# A nanobody against a KEOPS complex subunit

The starting design is a 124-residue nanobody, modelled against a KEOPS complex subunit from Thermoprotei, or possibly one domain of it. Its CDR1 loop runs along a target strand, while CDR3 lies where that strand meets a helix.

Target: MKAKVTLMLKFRSAKEALTVSSALKPDNLFVKENMRIIQYVKGDLLIVDVEVYGVNDAVGTLKNTVDEILAHIKSIEKVFEKLETV

Starting nanobody: EVQLVESGGGLVRAGGSLRLSCAASLRGGVVILGPMGWFRQDPGKEREFVAAIDMLDGDTSYPDSVKGRFTISKDNARNAVYLQMNNLKPEDTAVYYCAVFLNGSYSSGEYGYWGQGTQVTVSS

The two are predicted to dock like this:
Amino acid sequence: MKAKVTLMLKFRSAKEALTVSSALKPDNLFVKENMRIIQYVKGDLLIVDVEVYGVNDAVGTLKNTVDEILAHIKSIEKVFEKLETV
Amino acid sequence: EVQLVESGGGLVRAGGSLRLSCAASLRGGVVILGPMGWFRQDPGKEREFVAAIDMLDGDTSYPDSVKGRFTISKDNARNAVYLQMNNLKPEDTAVYYCAVFLNGSYSSGEYGYWGQGTQVTVSS
């Protein structure tokens, strides 16, 4: 079974996109067997490609991973809000 | 969490038109790039794929039952899809669901995300 999704987030600047991308690096995400996660920045956009393959519930696994990624992004945004004293 | 919100359903006479709208809402302003679209279902019947559009490249897909009558379109800025339904027939009566198709199959199986649905009723 195979499932995939591409997520795109737009930030206020390329600097912000790169900063969030660095904070979201793969060591902050679960890396599971039969899953590929690729993230990159294009201008002010953070793009995250997630593909799950070779498991029975690829769609369910993909949905759980998307929820985790979104939760991590929200946590990163909260840290930036606290640091936004400039 | 992905939330899909449908609107535009209602009651229309046969031969009439309706336009359905669906917007995907994700936290943090996240946009999904990939196939989005519609399926429909009446009570006691199997789901029927209605239309899909790839949010990245704009490729569309329709079953023969609606081809030429229904047109799907997208607005990436709003993370939305629209279904223009023309020349409606009583057999088009169903609950219409907006969906994100994660498994690459439109005709059956597990879709990824879908909404609460909007009722379309076509009277004679």

All structures and binding effects here are computed, not measured, and may be mistaken. Residues are numbered sequentially along each chain, without an antibody numbering scheme. Each mutant is compared with the parent, the best design so far.

## CDR3 between strand and helix

What happens with Phe101→Ser, which removes a CDR3 ring that has no lasting contact with the target?

Result: The mutant is expected to be a weaker binder, and it has no reliable pose. Contacts do not explain this; the ring may support the nanobody's own loop.

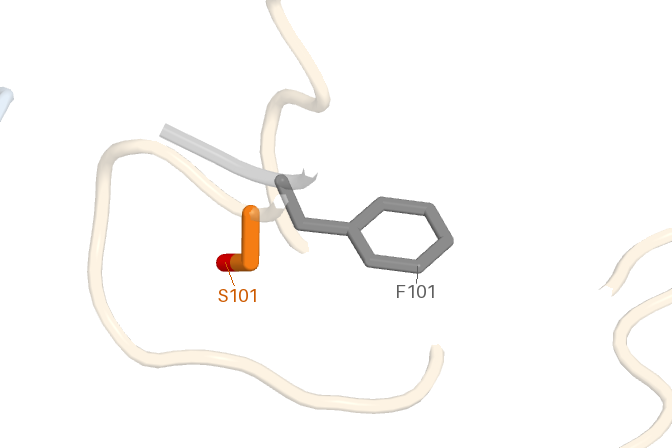
Phe101→Ser, with the old side chain gray and the new one orange; target residues, blue in these close-ups, are too distant to appear here. Each close-up shows one of several predicted models, with close polar atoms joined by dashes; the description keeps to bonds found in a majority of the models.

The nanobody's Leu102 makes a backbone hydrogen bond with target Lys4 and packs against Val5, Val59 and Leu62, while its Tyr113 rests on target Lys63. How does Leu102→Phe with Tyr113→Asp fare?

Result: A weaker binder is expected, with no dependable placement. The ring might crowd the hydrophobic patch, or aspartate might lose tyrosine's packing, but the two swaps cannot be separated.

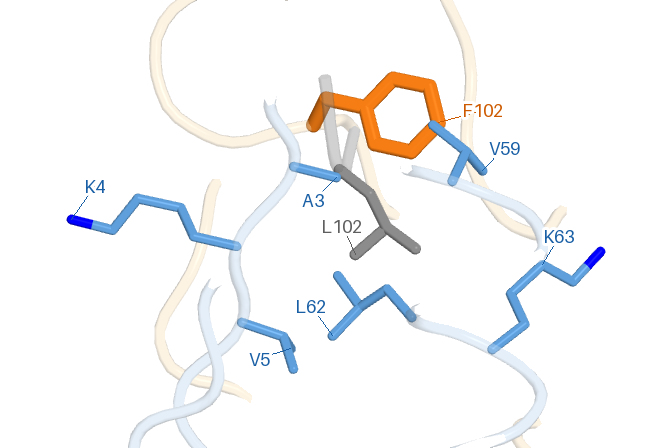
Leu102→Phe laid onto the parent's pose, near target Val5, Val59 and Leu62.

What about Leu102→Ile alone, offering the same patch an isomer of leucine?

Result: This mutant is expected to be a weaker binder, and its position is uncertain. Isoleucine branches closer to the backbone, so shape probably matters as well as hydrophobicity.

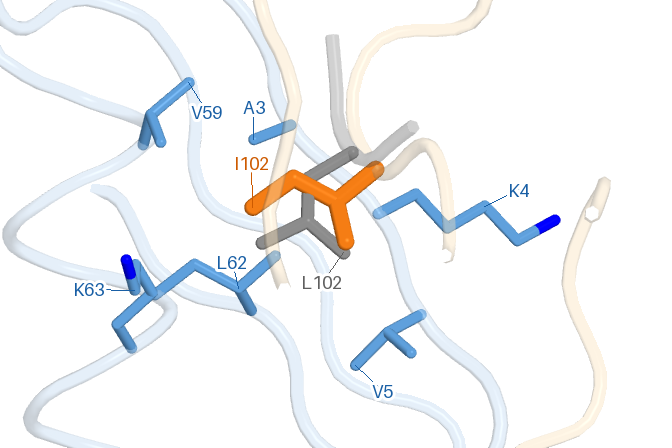
Leu102→Ile beside target Val5, Val59 and Leu62.

## CDR1 along the strand

The nanobody's Leu33 pairs its backbone with target Thr6 and lies against Thr6 and Met8. What does Leu33→Glu do?

Result: We expect a weaker binder, and no convincing pose emerges. A charged carboxylate is probably a poor cover for this largely nonpolar surface.

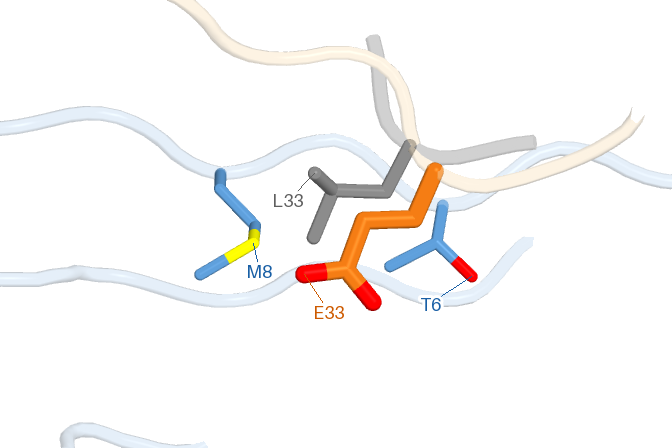
Leu33→Glu beside target Thr6 and Met8.

Nearby, the nanobody's Val31 forms a backbone hydrogen bond with target Met8 and packs against it. How does Val31→Gln compare?

Result: The mutant is expected to be a stronger binder and becomes the parent. Gln31 keeps both interactions, so the contacts leave the gain unexplained. Perhaps its methylenes lie along the methionine while its amide stays in water.

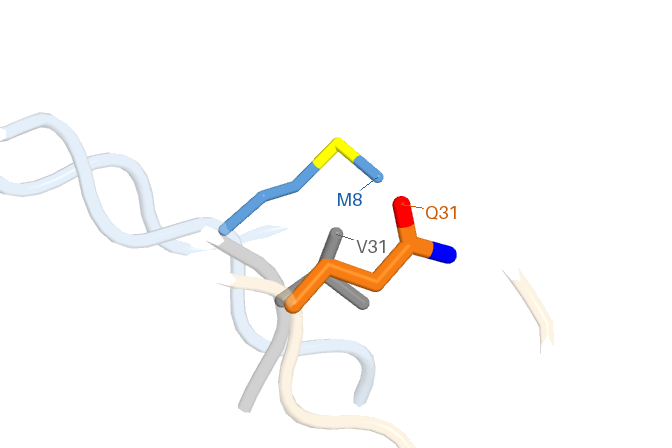
Val31→Gln beside target Met8.

## CDR3 beside Lys63

The backbone of the nanobody's Gly112 hydrogen-bonds to target Lys63. What follows from adding a long, positive side chain with Gly112→Arg?

Result: A much weaker binder is expected, without a trustworthy pose. Arginine may lack room, repel the lysine, or disfavor a backbone shape that glycine allows.

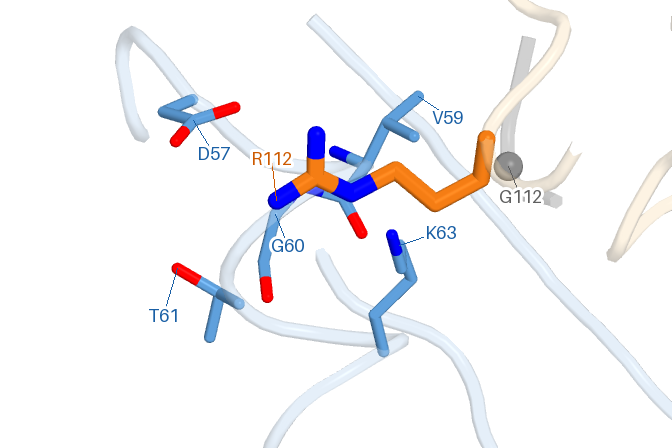
Gly112→Arg laid onto the parent's pose, near target Asp57, Val59 and Lys63.

And Gly112→Lys with Tyr113→Phe, changing both of these neighbors of target Lys63?

Result: This mutant is also expected to be a much weaker binder, and it cannot be placed reliably. Trouble at 112 would fit the arginine result, although losing tyrosine's hydroxyl could contribute.

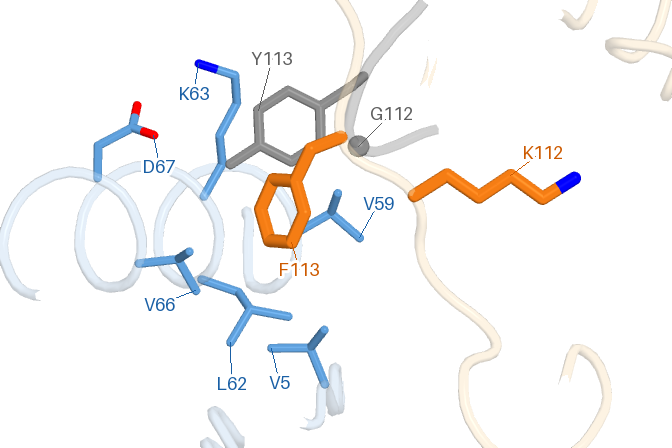
Gly112→Lys and Tyr113→Phe near target Val59, Lys63 and Asp67.

## CDR1 beside Glu77

In the current parent, Arg27 forms a salt bridge with target Glu77. What does Arg27→Lys, which keeps the charge, do?

Result: The mutant is expected to be a weaker binder. Lys27 makes no steady contact, although the nanobody's Val30 picks up packing against target Leu70. Arginine's longer reach and broad guanidinium group probably hold the bridge better.

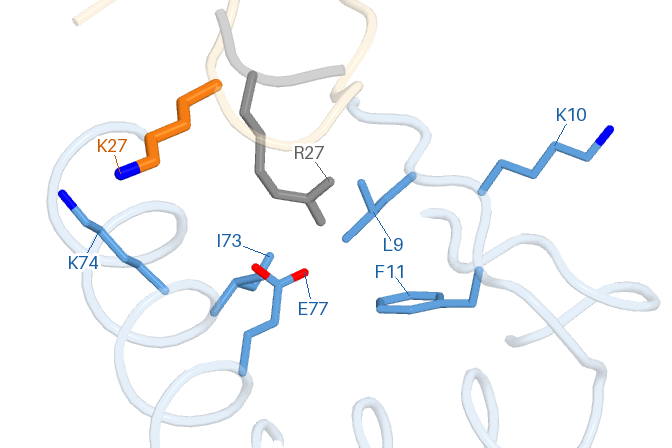
Arg27→Lys near target Lys10, Phe11 and Glu77.

## The patch under position 102

The nanobody's Leu102 still lies against target Val5, Val59 and Leu62. How does Leu102→Gln, with its polar tip, fare there?

Result: Expect a much weaker binder, with no settled pose. An amide among these hydrocarbons would probably give up water without finding hydrogen-bond partners.

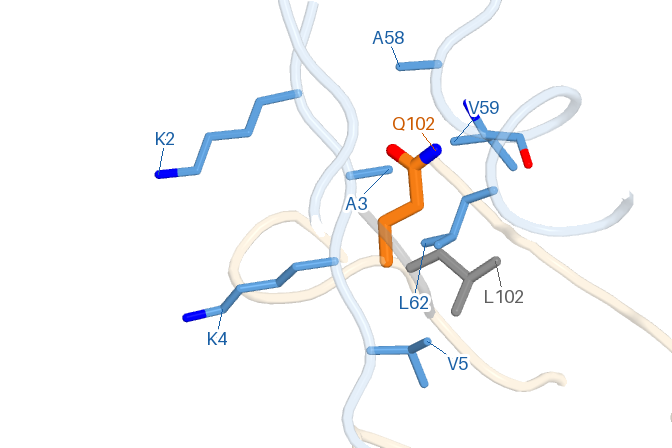
Leu102→Gln laid onto the parent's pose, near target Val5, Val59 and Leu62.

What does Leu102→Ile do on the same patch, now that the parent carries Gln31?

Result: Here it is expected to be a much weaker binder, again without a reliable placement. The change in CDR1 does not seem to compensate for the altered branching.

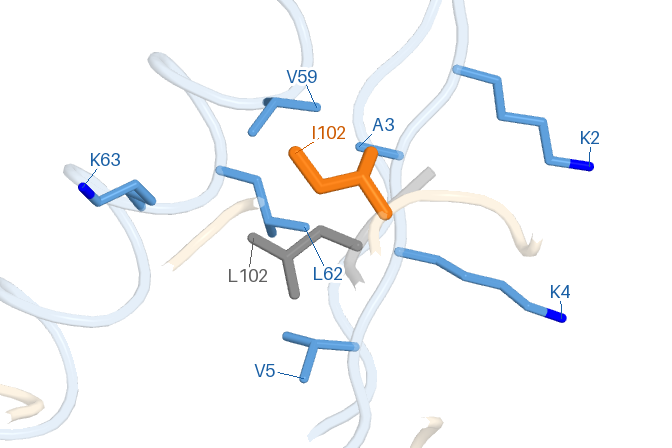
Leu102→Ile laid onto the parent's pose, near target Val5, Val59 and Leu62.

What of Leu102→Asn, which roughly preserves leucine's outline against those residues?

Result: A much weaker binder is expected, and the pose is unresolved. A similar outline apparently cannot replace a nonpolar surface.

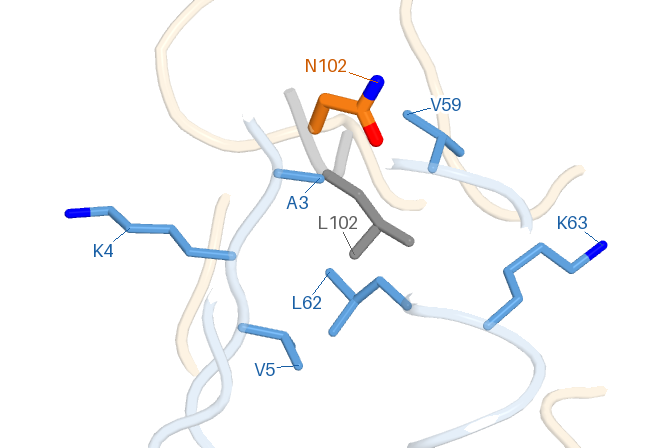
Leu102→Asn laid onto the parent's pose, near target Val5, Val59 and Leu62.

And Leu102→Ala, which trims the packing side chain to a methyl group?

Result: This too is expected to be a much weaker binder, with no credible pose. Alanine is nonpolar but probably too short to fill the space.

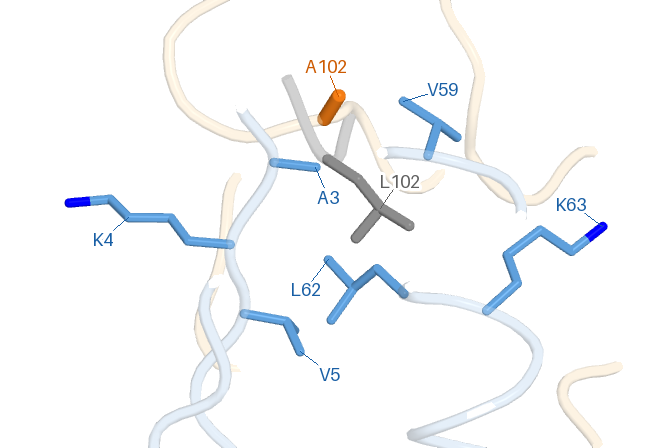
Leu102→Ala laid onto the parent's pose, near target Val5, Val59 and Leu62.

## Hydrophobic contacts in both loops

The nanobody's Val30 packs against target Leu9 in this parent, having also touched Leu70 in the starting design. What does one more carbon, Val30→Ile, do?

Result: The mutant is expected to be a much stronger binder and takes over as parent. Ile30 reaches both leucines, plausibly filling the space between strand and helix. Elsewhere, the nanobody's Arg27 gains a hydrogen bond to the backbone of target Lys10, and Leu102 adds packing against target Lys63.

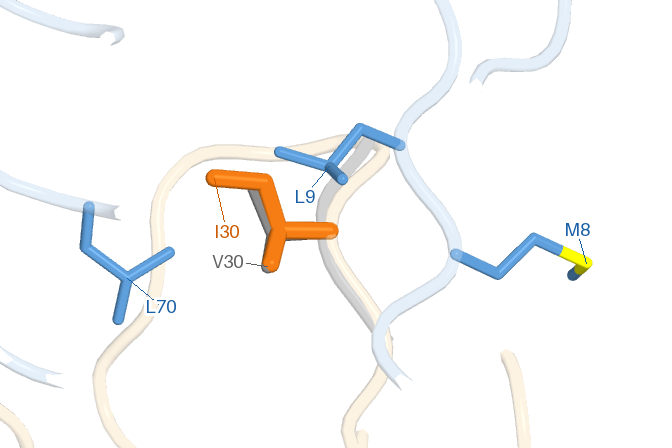
Val30→Ile beside target Met8, Leu9 and Leu70.

With the nanobody's Leu102 now touching target Val5, Val59, Leu62 and Lys63, how does Leu102→Val fare?

Result: We expect a much weaker binder, whose placement is uncertain. Valine is shorter and branches early like isoleucine, so it probably cannot reproduce leucine's fit.

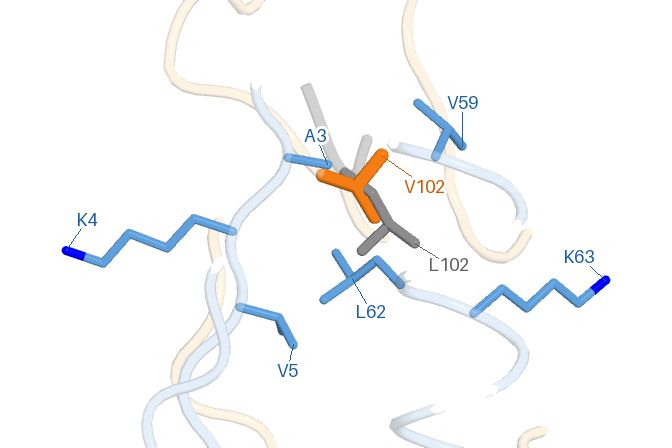
Leu102→Val near target Val5, Val59, Leu62 and Lys63.

## Around Val5 and Val59

The nanobody's Gly34 has no steady target contact, and its Asn103 packs against target Val59. What happens with Gly34→Ala and Asn103→Ser together?

Result: This mutant is expected to be a stronger binder, and both swaps are carried forward. Ala34 packs against target Val5, Ser103 only grazes Lys2 and Val59, and the nanobody's Ile32 gains contact with target Leu7. The added methyl may settle CDR1 against the strand, but neither swap is tested alone.

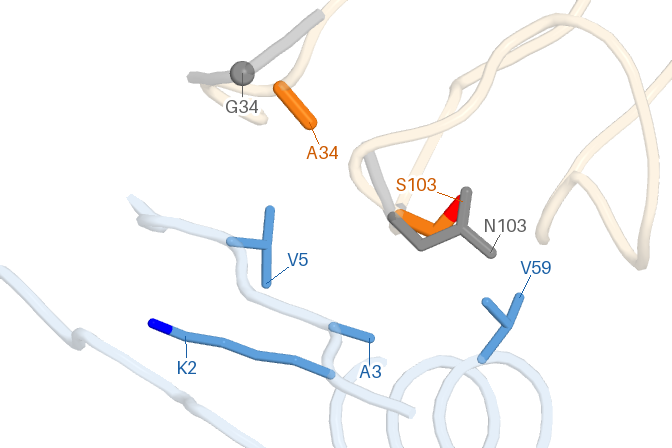
Gly34→Ala and Asn103→Ser near target Lys2, Val5 and Val59.

The nanobody's Gly104 just brushes target Lys2, as its Tyr111 does Val59. What do Gly104→Glu and Tyr111→Ala do together?

Result: The mutant is expected to be about as strong a binder as the parent, which stays. Glu104 forms a salt bridge with target Lys4 and Ala111 remains marginal, while the nanobody's Tyr113 loses a hydrogen bond to the backbone of target Lys63. Gain and loss may cancel, or an exposed salt bridge may add little.

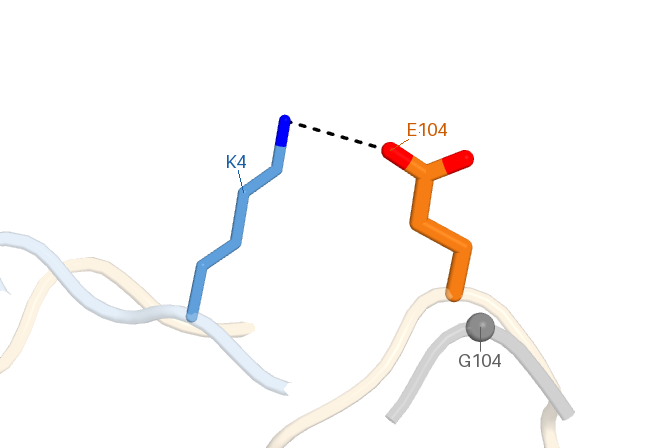
Gly104→Glu beside target Lys4.

## The interface as a whole

The best design carries Val30→Ile, Val31→Gln, Gly34→Ala and Asn103→Ser. It is expected to be a much stronger binder than the start, and its interface is modelled with confidence.

Final nanobody: EVQLVESGGGLVRAGGSLRLSCAASLRGGIQILAPMGWFRQDPGKEREFVAAIDMLDGDTSYPDSVKGRFTISKDNARNAVYLQMNNLKPEDTAVYYCAVFLSGSYSSGEYGYWGQGTQVTVSS

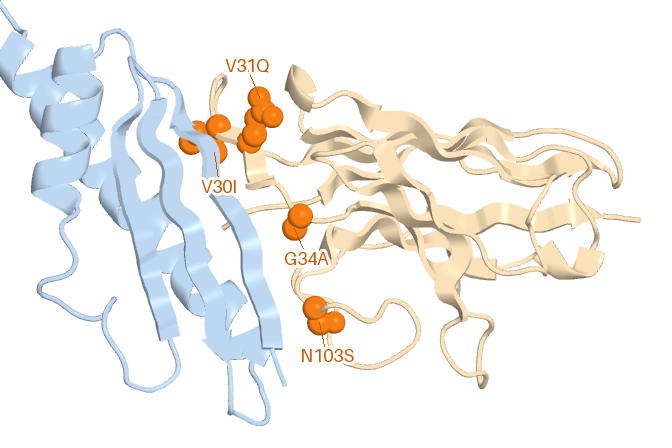
The final complex, with the target pale blue, the nanobody pale orange and the side chains that differ from the start as orange spheres.

The predictions favor a binder that pairs with the target's strand and packs against the neighboring helices. Backbone hydrogen bonds join nanobody positions 29, 31, 33 and 102 to target Lys10, Met8, Thr6 and Lys4, respectively.

In CDR1, they favor arginine at 27 for target Glu77, isoleucine at 30 for Leu9 and Leu70, glutamine at 31 along Met8, and leucine at 33 over Thr6. Alanine at 34 is favored in combination with serine at 103.

In CDR3, they favor keeping leucine at 102 against target Val5, Val59, Leu62 and Lys63, along with Phe101 and Gly112. The nanobody's Tyr113 packs against and hydrogen-bonds to target Lys63 and Asp67, though it is never changed alone.

They argue against lysine at 27, glutamate at 33, serine at 101, long positive side chains at 112, and smaller, polar or differently branched replacements for Leu102.